Scientist: The target is the archaeal small ribosomal subunit protein eS6: MPEFKLVISNPENGETYQKEISGNEGNELIGKKIGENIQGETLGLTGYQLTITGGSDSDGIPMRKDIQGPARKKVLVSGGQGFNPTRDGERKRKTVRGSQVSEEITQINMKVSQKGDKDLQELLTPETEAE

The starting binder is: MTKEELMEVKKEAEKQAKRYVKKNGLSDKKQKELIELLHDYAEIMYEQGMSKAQIEITLERPIKKFR

This is the structural model for those sequences.
């Protein structure tokens, strides 16, 4: 049975929320890919539309959008773009996870793509949950 | 997420990596490896449109699992 920690970003206010799901709600996310839209009703977030932006597995290995499938893969990471100059010019393989959600994923990162009527914080504030 | 925020994420990841390495008695070579790993992962997540907070949360586990 899948268990996921959802980490949801609201780009309008810059806030980030967490929600744990399991069982049938978690099953709805198996097979989804980065970039896919999720109806908030499947996650108890009525009125919201969400887009998967990433995720990670139990070892914290992050999903990468351009990698097909759910499995871990070692990919070459060319350093040296942006404000991090080339790291000694050496290319190294790093382990990443494919773009497809599987039972091996433990965290799914999403952003709000369509806001519902209620504040997201109200929908996600359970009586006993910590961050 | 802006490039300035990406720099902040990388700096915080370096701080956390150094703390972890010191706490677990890892070598300077391991510290360099961990920092490079976290920087590369942060860049991947930045390119995918994740927020600063999402990236920082996601990087916690790679740090704790590093050996």
């Amino acid at each position: 049975m899948p268990e996921f920690k959802l980490v949801i970003s609201n780009p309008e206010n810059g806030e980030t929320y967490q929600k744990e799901i399991s069982g049938n709600e978690g099953n709805e996310l198996i097979g989804k890919k980065i970039g896919e839209n999720i109806q908030g009703e499947t996650l108890g977030l009525t009125g919201y539309q969400l887009t998967i932006t990433g995720g990670s597995d139990s070892d914290g290995i992050p999903m990468r959008k351009d990698i097909q499938g759910p499995a871990r893969k070692k990919v070459l990471v060319s350093g040296g773009q942006g404000f991090n100059p080339t790291r000694d010019g050496e290319r190294k393989r790093k382990t990443v996870r494919g773009s497809q959600v599987s039972e091996e994923i433990t965290q799914i990162n999403m952003k709000v793509s369509q806001k519902g009527d209620k504040d997201l914080q109200e929908l996600l504030t359970p009586e006993t949950e910590a961050e | 997420m802006t490039k300035e925020e990406l720099m902040e994420v990388k700096k915080e990841a370096e701080k956390q990596a150094k703390r972890y390495v010191k706490k677990n008695g890892l070598s300077d070579k391991k510290q360099k490896e961990l920092i490079e790993l976290l920087h590369d992962y942060a860049e991947i997540m930045y390119e995918q449109g994740m927020s600063k907070a999402q990236i920082e949360i996601t990087l916690e586990r790679p740090i704790k699992k590093f050996r």

Colleague: All structures and binding effects discussed here are computed predictions, not experimental measurements.

Scientist: What does T58G, in the binder's third helix, do?

Colleague: Predicted affinity stays about level, so the starting binder remains the parent sequence. Threonine hydrogen-bonds to target Q107 and N109, while glycine only grazes target G60 and Q107. New packing elsewhere, including binder Y41 against target I61, may offset the loss.

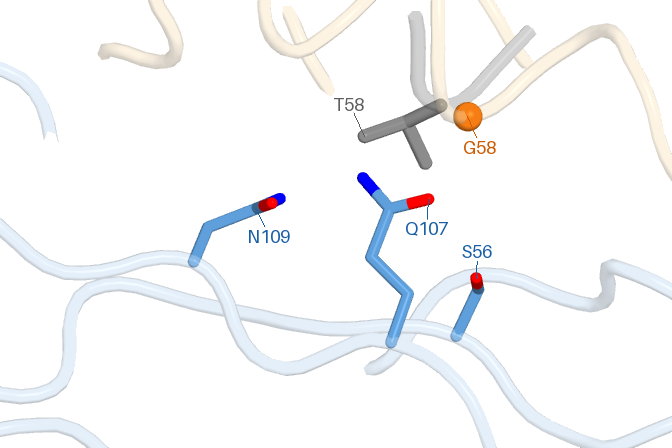
T58G near target S56, Q107 and N109, with the old side chain gray, the new one orange and target residues blue. Throughout, dashed lines are the polar contacts of just the one model drawn; only those that persist from model to model count as bonds in the text.

Scientist: And H39F, in the second helix?

Colleague: There is little change in predicted affinity, and the edit is not kept. Histidine has no lasting contact with the target. Phenylalanine reaches G80 in a target loop, but that touch seems to add little.

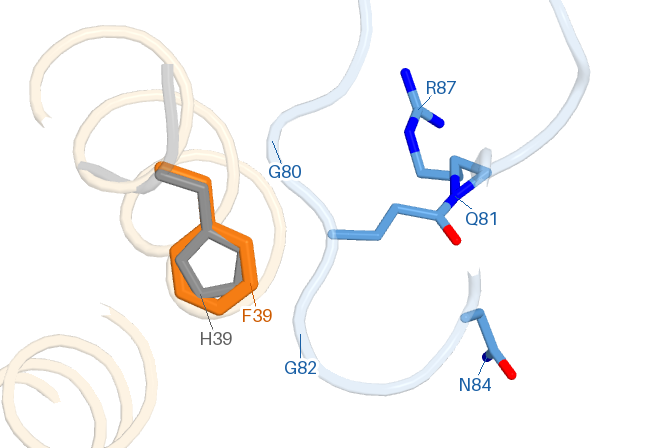
H39F beside target G80, Q81 and N84.

Scientist: What about M50N+P62A, in the loop before the third helix and in that helix itself?

Colleague: Predicted affinity rises, and this mutant becomes the parent sequence. Methionine merely rests against target strand residues T53 and N109, whereas asparagine hydrogen-bonds to both side chains and to the T53 backbone. Alanine lies against target G60 as proline does. Matching a polar patch with an amide is a plausible cause, but removing proline may also steady the helix, and the pair does not separate these effects.

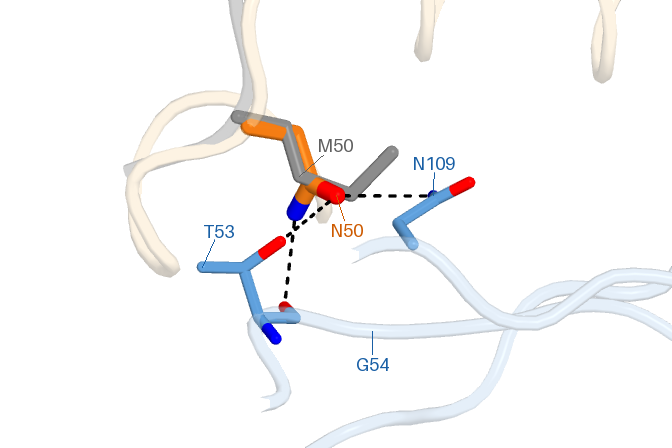
M50N with target T53, G54 and N109.

Scientist: How does R61K fare in the third helix?

Colleague: Predicted affinity hardly moves, so arginine stays. Both residues hydrogen-bond to target S56 and the D57 backbone. Lysine trades a bond to target Q107 for one to T106 and avoids arginine's close approach to the like-charged target K5. Either long, basic side chain appears to suit this acidic loop.

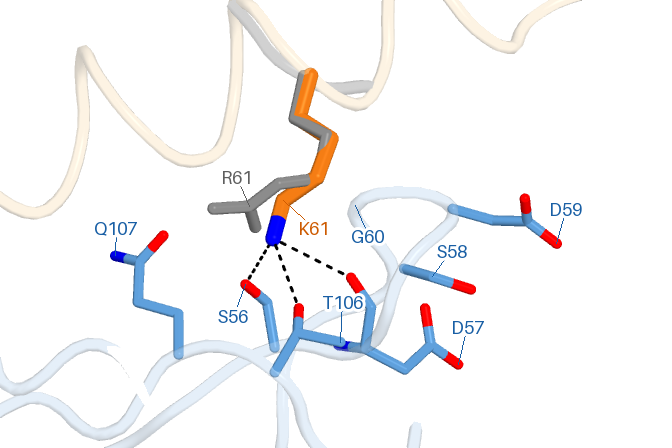
R61K among target S56, D57, T106 and Q107.

Scientist: What happens with Q48E+N50H, in the second helix and the following loop?

Colleague: Predicted affinity falls sharply. Binder Q48 hydrogen-bonds to the backbone of target M63 and K65. Glutamate gains a salt bridge to target R64 but loses the M63 bond, probably because it cannot donate a hydrogen as an amide can. Histidine at binder position 50 loses the bond to the side chain of target T53. Either edit could be responsible.

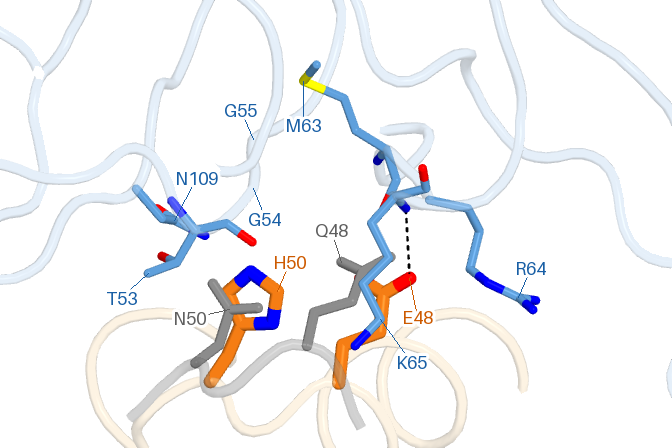
Q48E+N50H near target T53, M63, R64, K65 and N109.

Scientist: And Q48T by itself?

Colleague: Predicted affinity falls. Threonine touches target I34, giving up the backbone bonds to target M63 and K65 and the packing against R64 and K65. It is probably too short to reach where glutamine does.

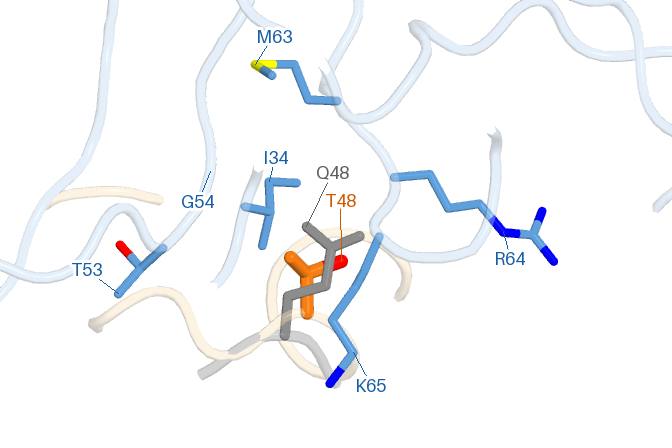
Q48T with target I34, M63, R64 and K65.

Scientist: What does T58Y do?

Colleague: This mutant falls below the parent sequence in predicted affinity. Tyrosine exchanges threonine's hydrogen bond to target Q107 for one to the G60 backbone and leans on target S56. Further away, binder L37, D40 and M45 lose packing, so accommodating the ring may unsettle the second helix.

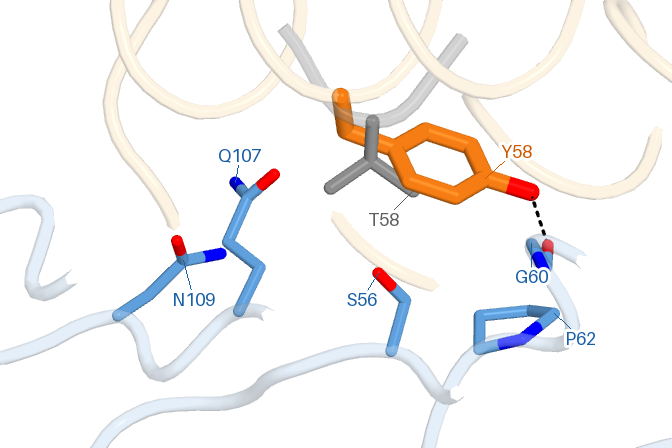
T58Y near target S56, G60 and Q107.

Scientist: How about E36Q+L37E, both in the second helix?

Colleague: Predicted affinity falls. Binder position 36 only brushes target K94 before and after. Leucine sits against that lysine, while glutamate scarcely meets it despite the opposite charge. Binder R61 also loses its packing along target S58 to G60. Nonpolar contact with the lysine's long stem may matter here, though neither edit is isolated.

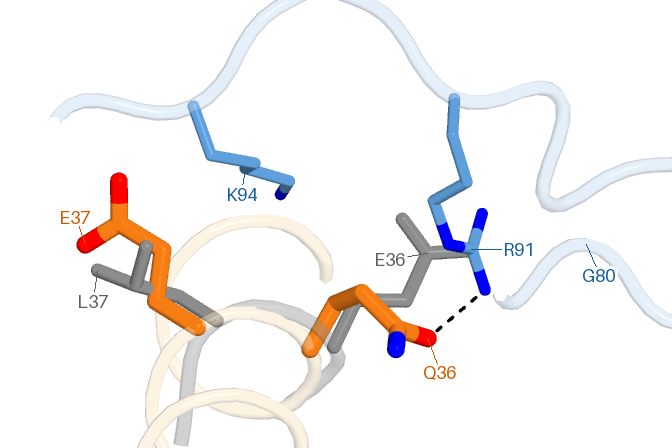
E36Q+L37E with target G80, R91 and K94.

Scientist: What comes of K65N, near the end of the third helix?

Colleague: Predicted affinity rises, so K65N joins M50N+P62A in the parent sequence. Lysine lies against target D59. Asparagine keeps that contact and adds a hydrogen bond to the backbone of target S58, suggesting that a short amide fits this loop better. Elsewhere, binder K11 settles against target F83 and binder N50 against target N109, which may contribute.

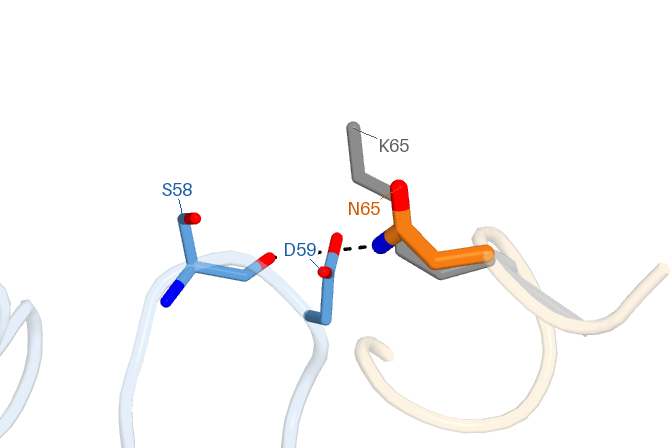
K65N beside target S58 and D59.

Scientist: What about M7L+Q48W, in the first and second helices?

Colleague: There is a large fall in predicted affinity. Leucine loses only methionine's faint touch on target F83. Tryptophan rests on target K65 and D66 without glutamine's backbone bonds to target M63 and K65. That loss looks the likelier cause, given Q48T, although M7L may play a part.

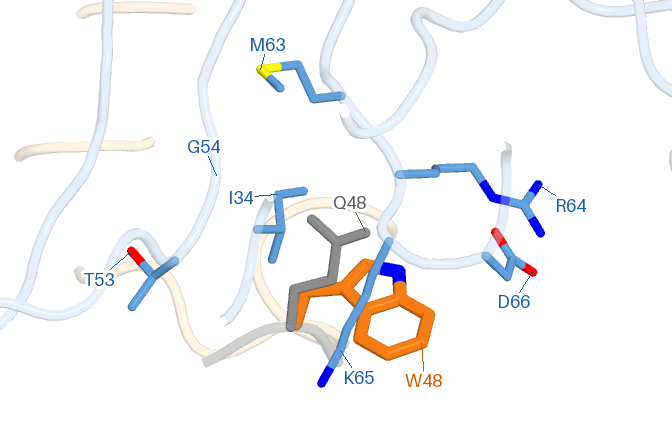
Q48W near target M63, R64, K65 and D66.

Scientist: And M45Y+N65K, pairing a second-helix edit with a return to lysine?

Colleague: Predicted affinity falls. Tyrosine keeps methionine's contact with target P62 and adds a hydrogen bond to the G55 backbone, while lysine gives up the bond to target S58. Undoing K65N could account for this, so tyrosine's own effect is unclear.

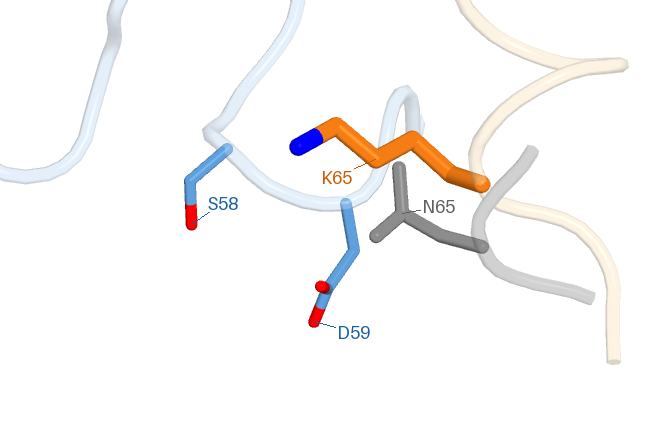
N65K beside target S58 and D59.

Scientist: How does Y41W+S51A do, in the second helix and the loop after it?

Colleague: Its predicted affinity falls. Binder Y41 lies against target I61 and P62 and hydrogen-bonds to the T95 backbone. Tryptophan retains all but the I61 contact. Binder position 51 only skims the target as either serine or alanine.

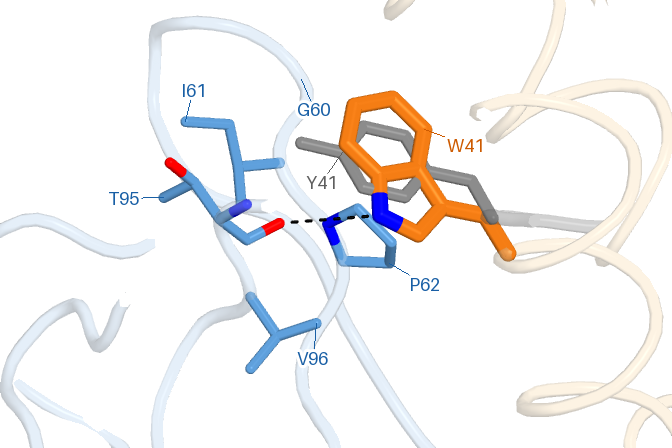
Y41W with target I61, P62 and T95.

Scientist: What does Y41W do alone?

Colleague: Predicted affinity falls here too, so the drop does not require S51A. Tryptophan keeps tyrosine's contacts with target I61, P62 and T95, so the local contacts do not explain it. In both mutants, binder K11, N50 and Q54 each lose some contact, hinting that the larger ring disturbs the fit elsewhere.

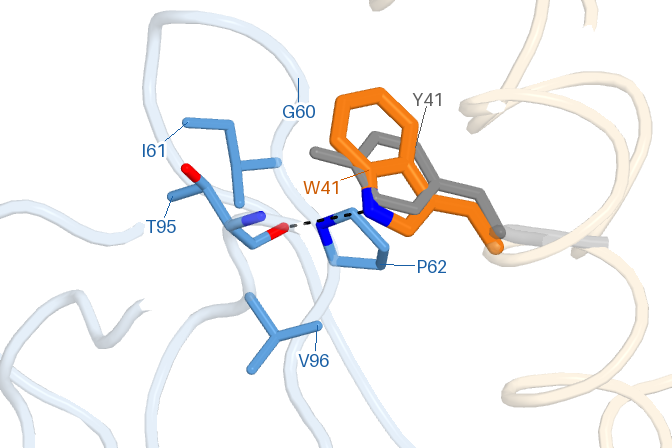
Y41W alone, near target I61, P62 and T95.

Scientist: And M45Y+S51A?

Colleague: Predicted affinity falls steeply. Tyrosine stays against target P62 and adds hydrogen bonds to target S56 and the G60 backbone, while alanine remains marginal. However, binder Q48 loses its packing with target R64, binder N50 its packing with N109, and binder Q54 its backbone bond to Q107. The ring may gain its bonds at their expense, though S51A could share the blame.

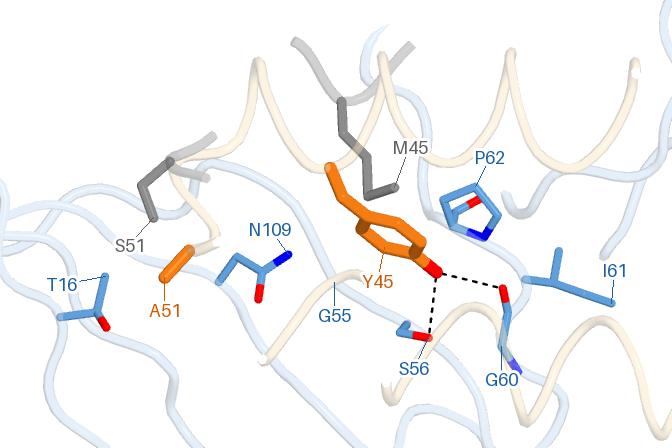
M45Y+S51A with target T16, S56, G60 and P62.

Scientist: What if Y41W+M45Y are combined?

Colleague: The result is a fall in predicted affinity. Tryptophan covers target G60 to P62 but lacks the bond to the T95 backbone. The new tyrosine touches target P62 and bonds to the G55 backbone. Larger rings a helical turn apart may crowd this patch.

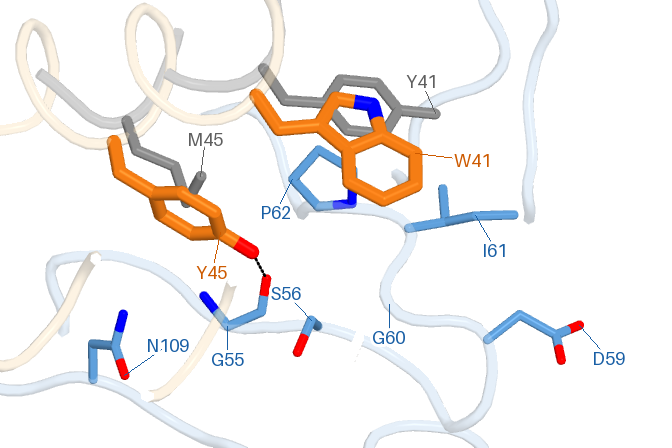
Y41W+M45Y around target G55, G60, I61 and P62.

Scientist: What is the effect of E36Q+L37F?

Colleague: Predicted affinity falls a long way. In the current parent sequence, binder E36 forms a salt bridge with target K92, which neutral glutamine cannot replace. Phenylalanine loses leucine's contact with target K94 and finds no stable partner. Both losses may count, and being nonpolar is apparently not enough to hold that contact.

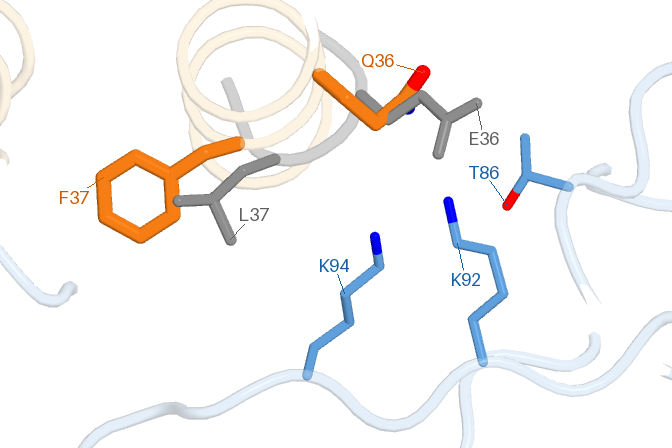
E36Q+L37F near target T86, K92 and K94.

Scientist: How about N50Q+Q54N, exchanging amides between the loop and the third helix?

Colleague: Predicted affinity falls heavily. The longer glutamine at binder position 50 still bonds to target N109 but no longer to T53. The shorter asparagine at position 54 keeps its packing but loses the bonds to the backbone of target V7 and M110. The chemical groups are unchanged, so reach seems to matter at one or both positions.

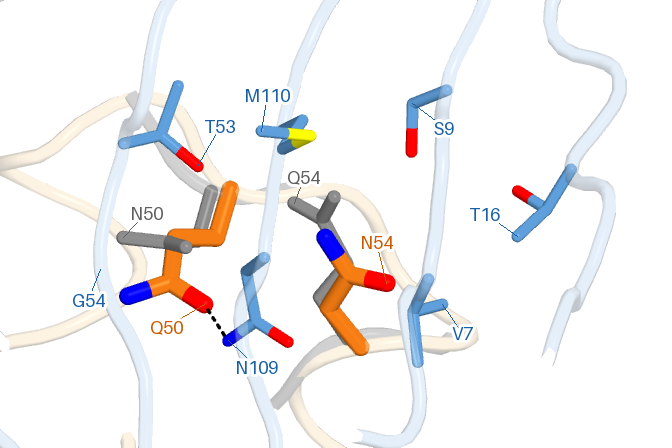
N50Q+Q54N with target V7, T53, N109 and M110.

Scientist: And N50T+T58H?

Colleague: This mutant shows a large fall in predicted affinity. Threonine at binder position 50 loses the hydrogen bonds to target T53 and N109. Histidine at position 58 keeps a bond to target S56 and adds one to the G60 backbone, but drops Q107. The binder also shifts on the target, perhaps through both the lost anchor and the added bulk.

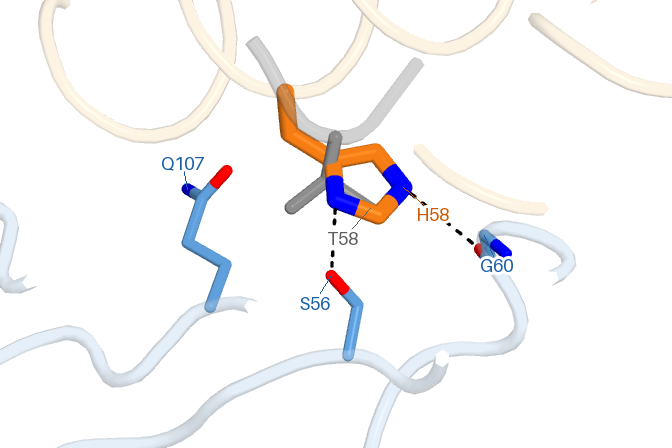
T58H near target S56, G60 and Q107.

Scientist: Which design is best overall?

Colleague: The one carrying M50N+P62A+K65N, whose predicted affinity is above the starting binder's and whose interface is modelled with confidence: MTKEELMEVKKEAEKQAKRYVKKNGLSDKKQKELIELLHDYAEIMYEQGNSKAQIEITLERAIKNFR

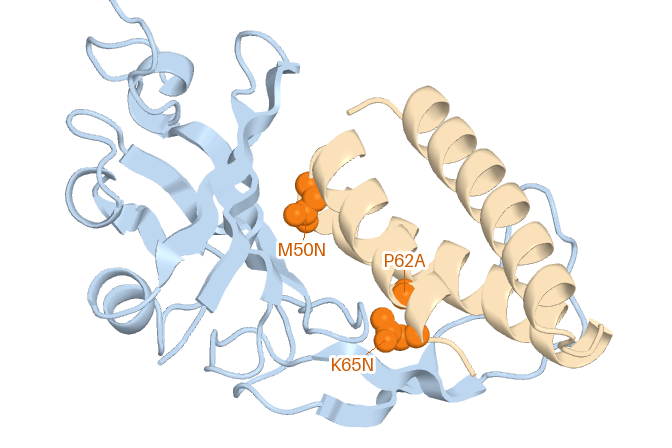
The final complex, with the target pale blue, the binder pale orange and side chains that differ from the start as orange spheres.

Scientist: So what does this target want from a binder?

Colleague: The predictions favor amides of suitable length that hydrogen-bond to the target's backbone. Binder Q48 reaches target M63 and K65, binder N50 meets target T53 as well as the N109 side chain, binder Q54 reaches target V7 and M110, and binder N65 meets target S58. Single edits support positions 48 and 65, while the case for 50 and 54 rests on paired edits.

Around these, they favor binder Y41 and M45 over target P62, binder L37 and D40 against target K94, and binder E36 near target K92. In the third helix, binder position 58 accepts threonine or glycine, position 61 takes arginine or lysine, and alanine serves at 62.

The changes to avoid are larger rings at binder position 41, aromatics at 58 and replacements for Q48, and probably also aromatics at 37 or 45 and altered reach at 50 or 54. A new hydrogen bond or salt bridge often accompanies a fall in predicted affinity when existing contacts are lost along the way.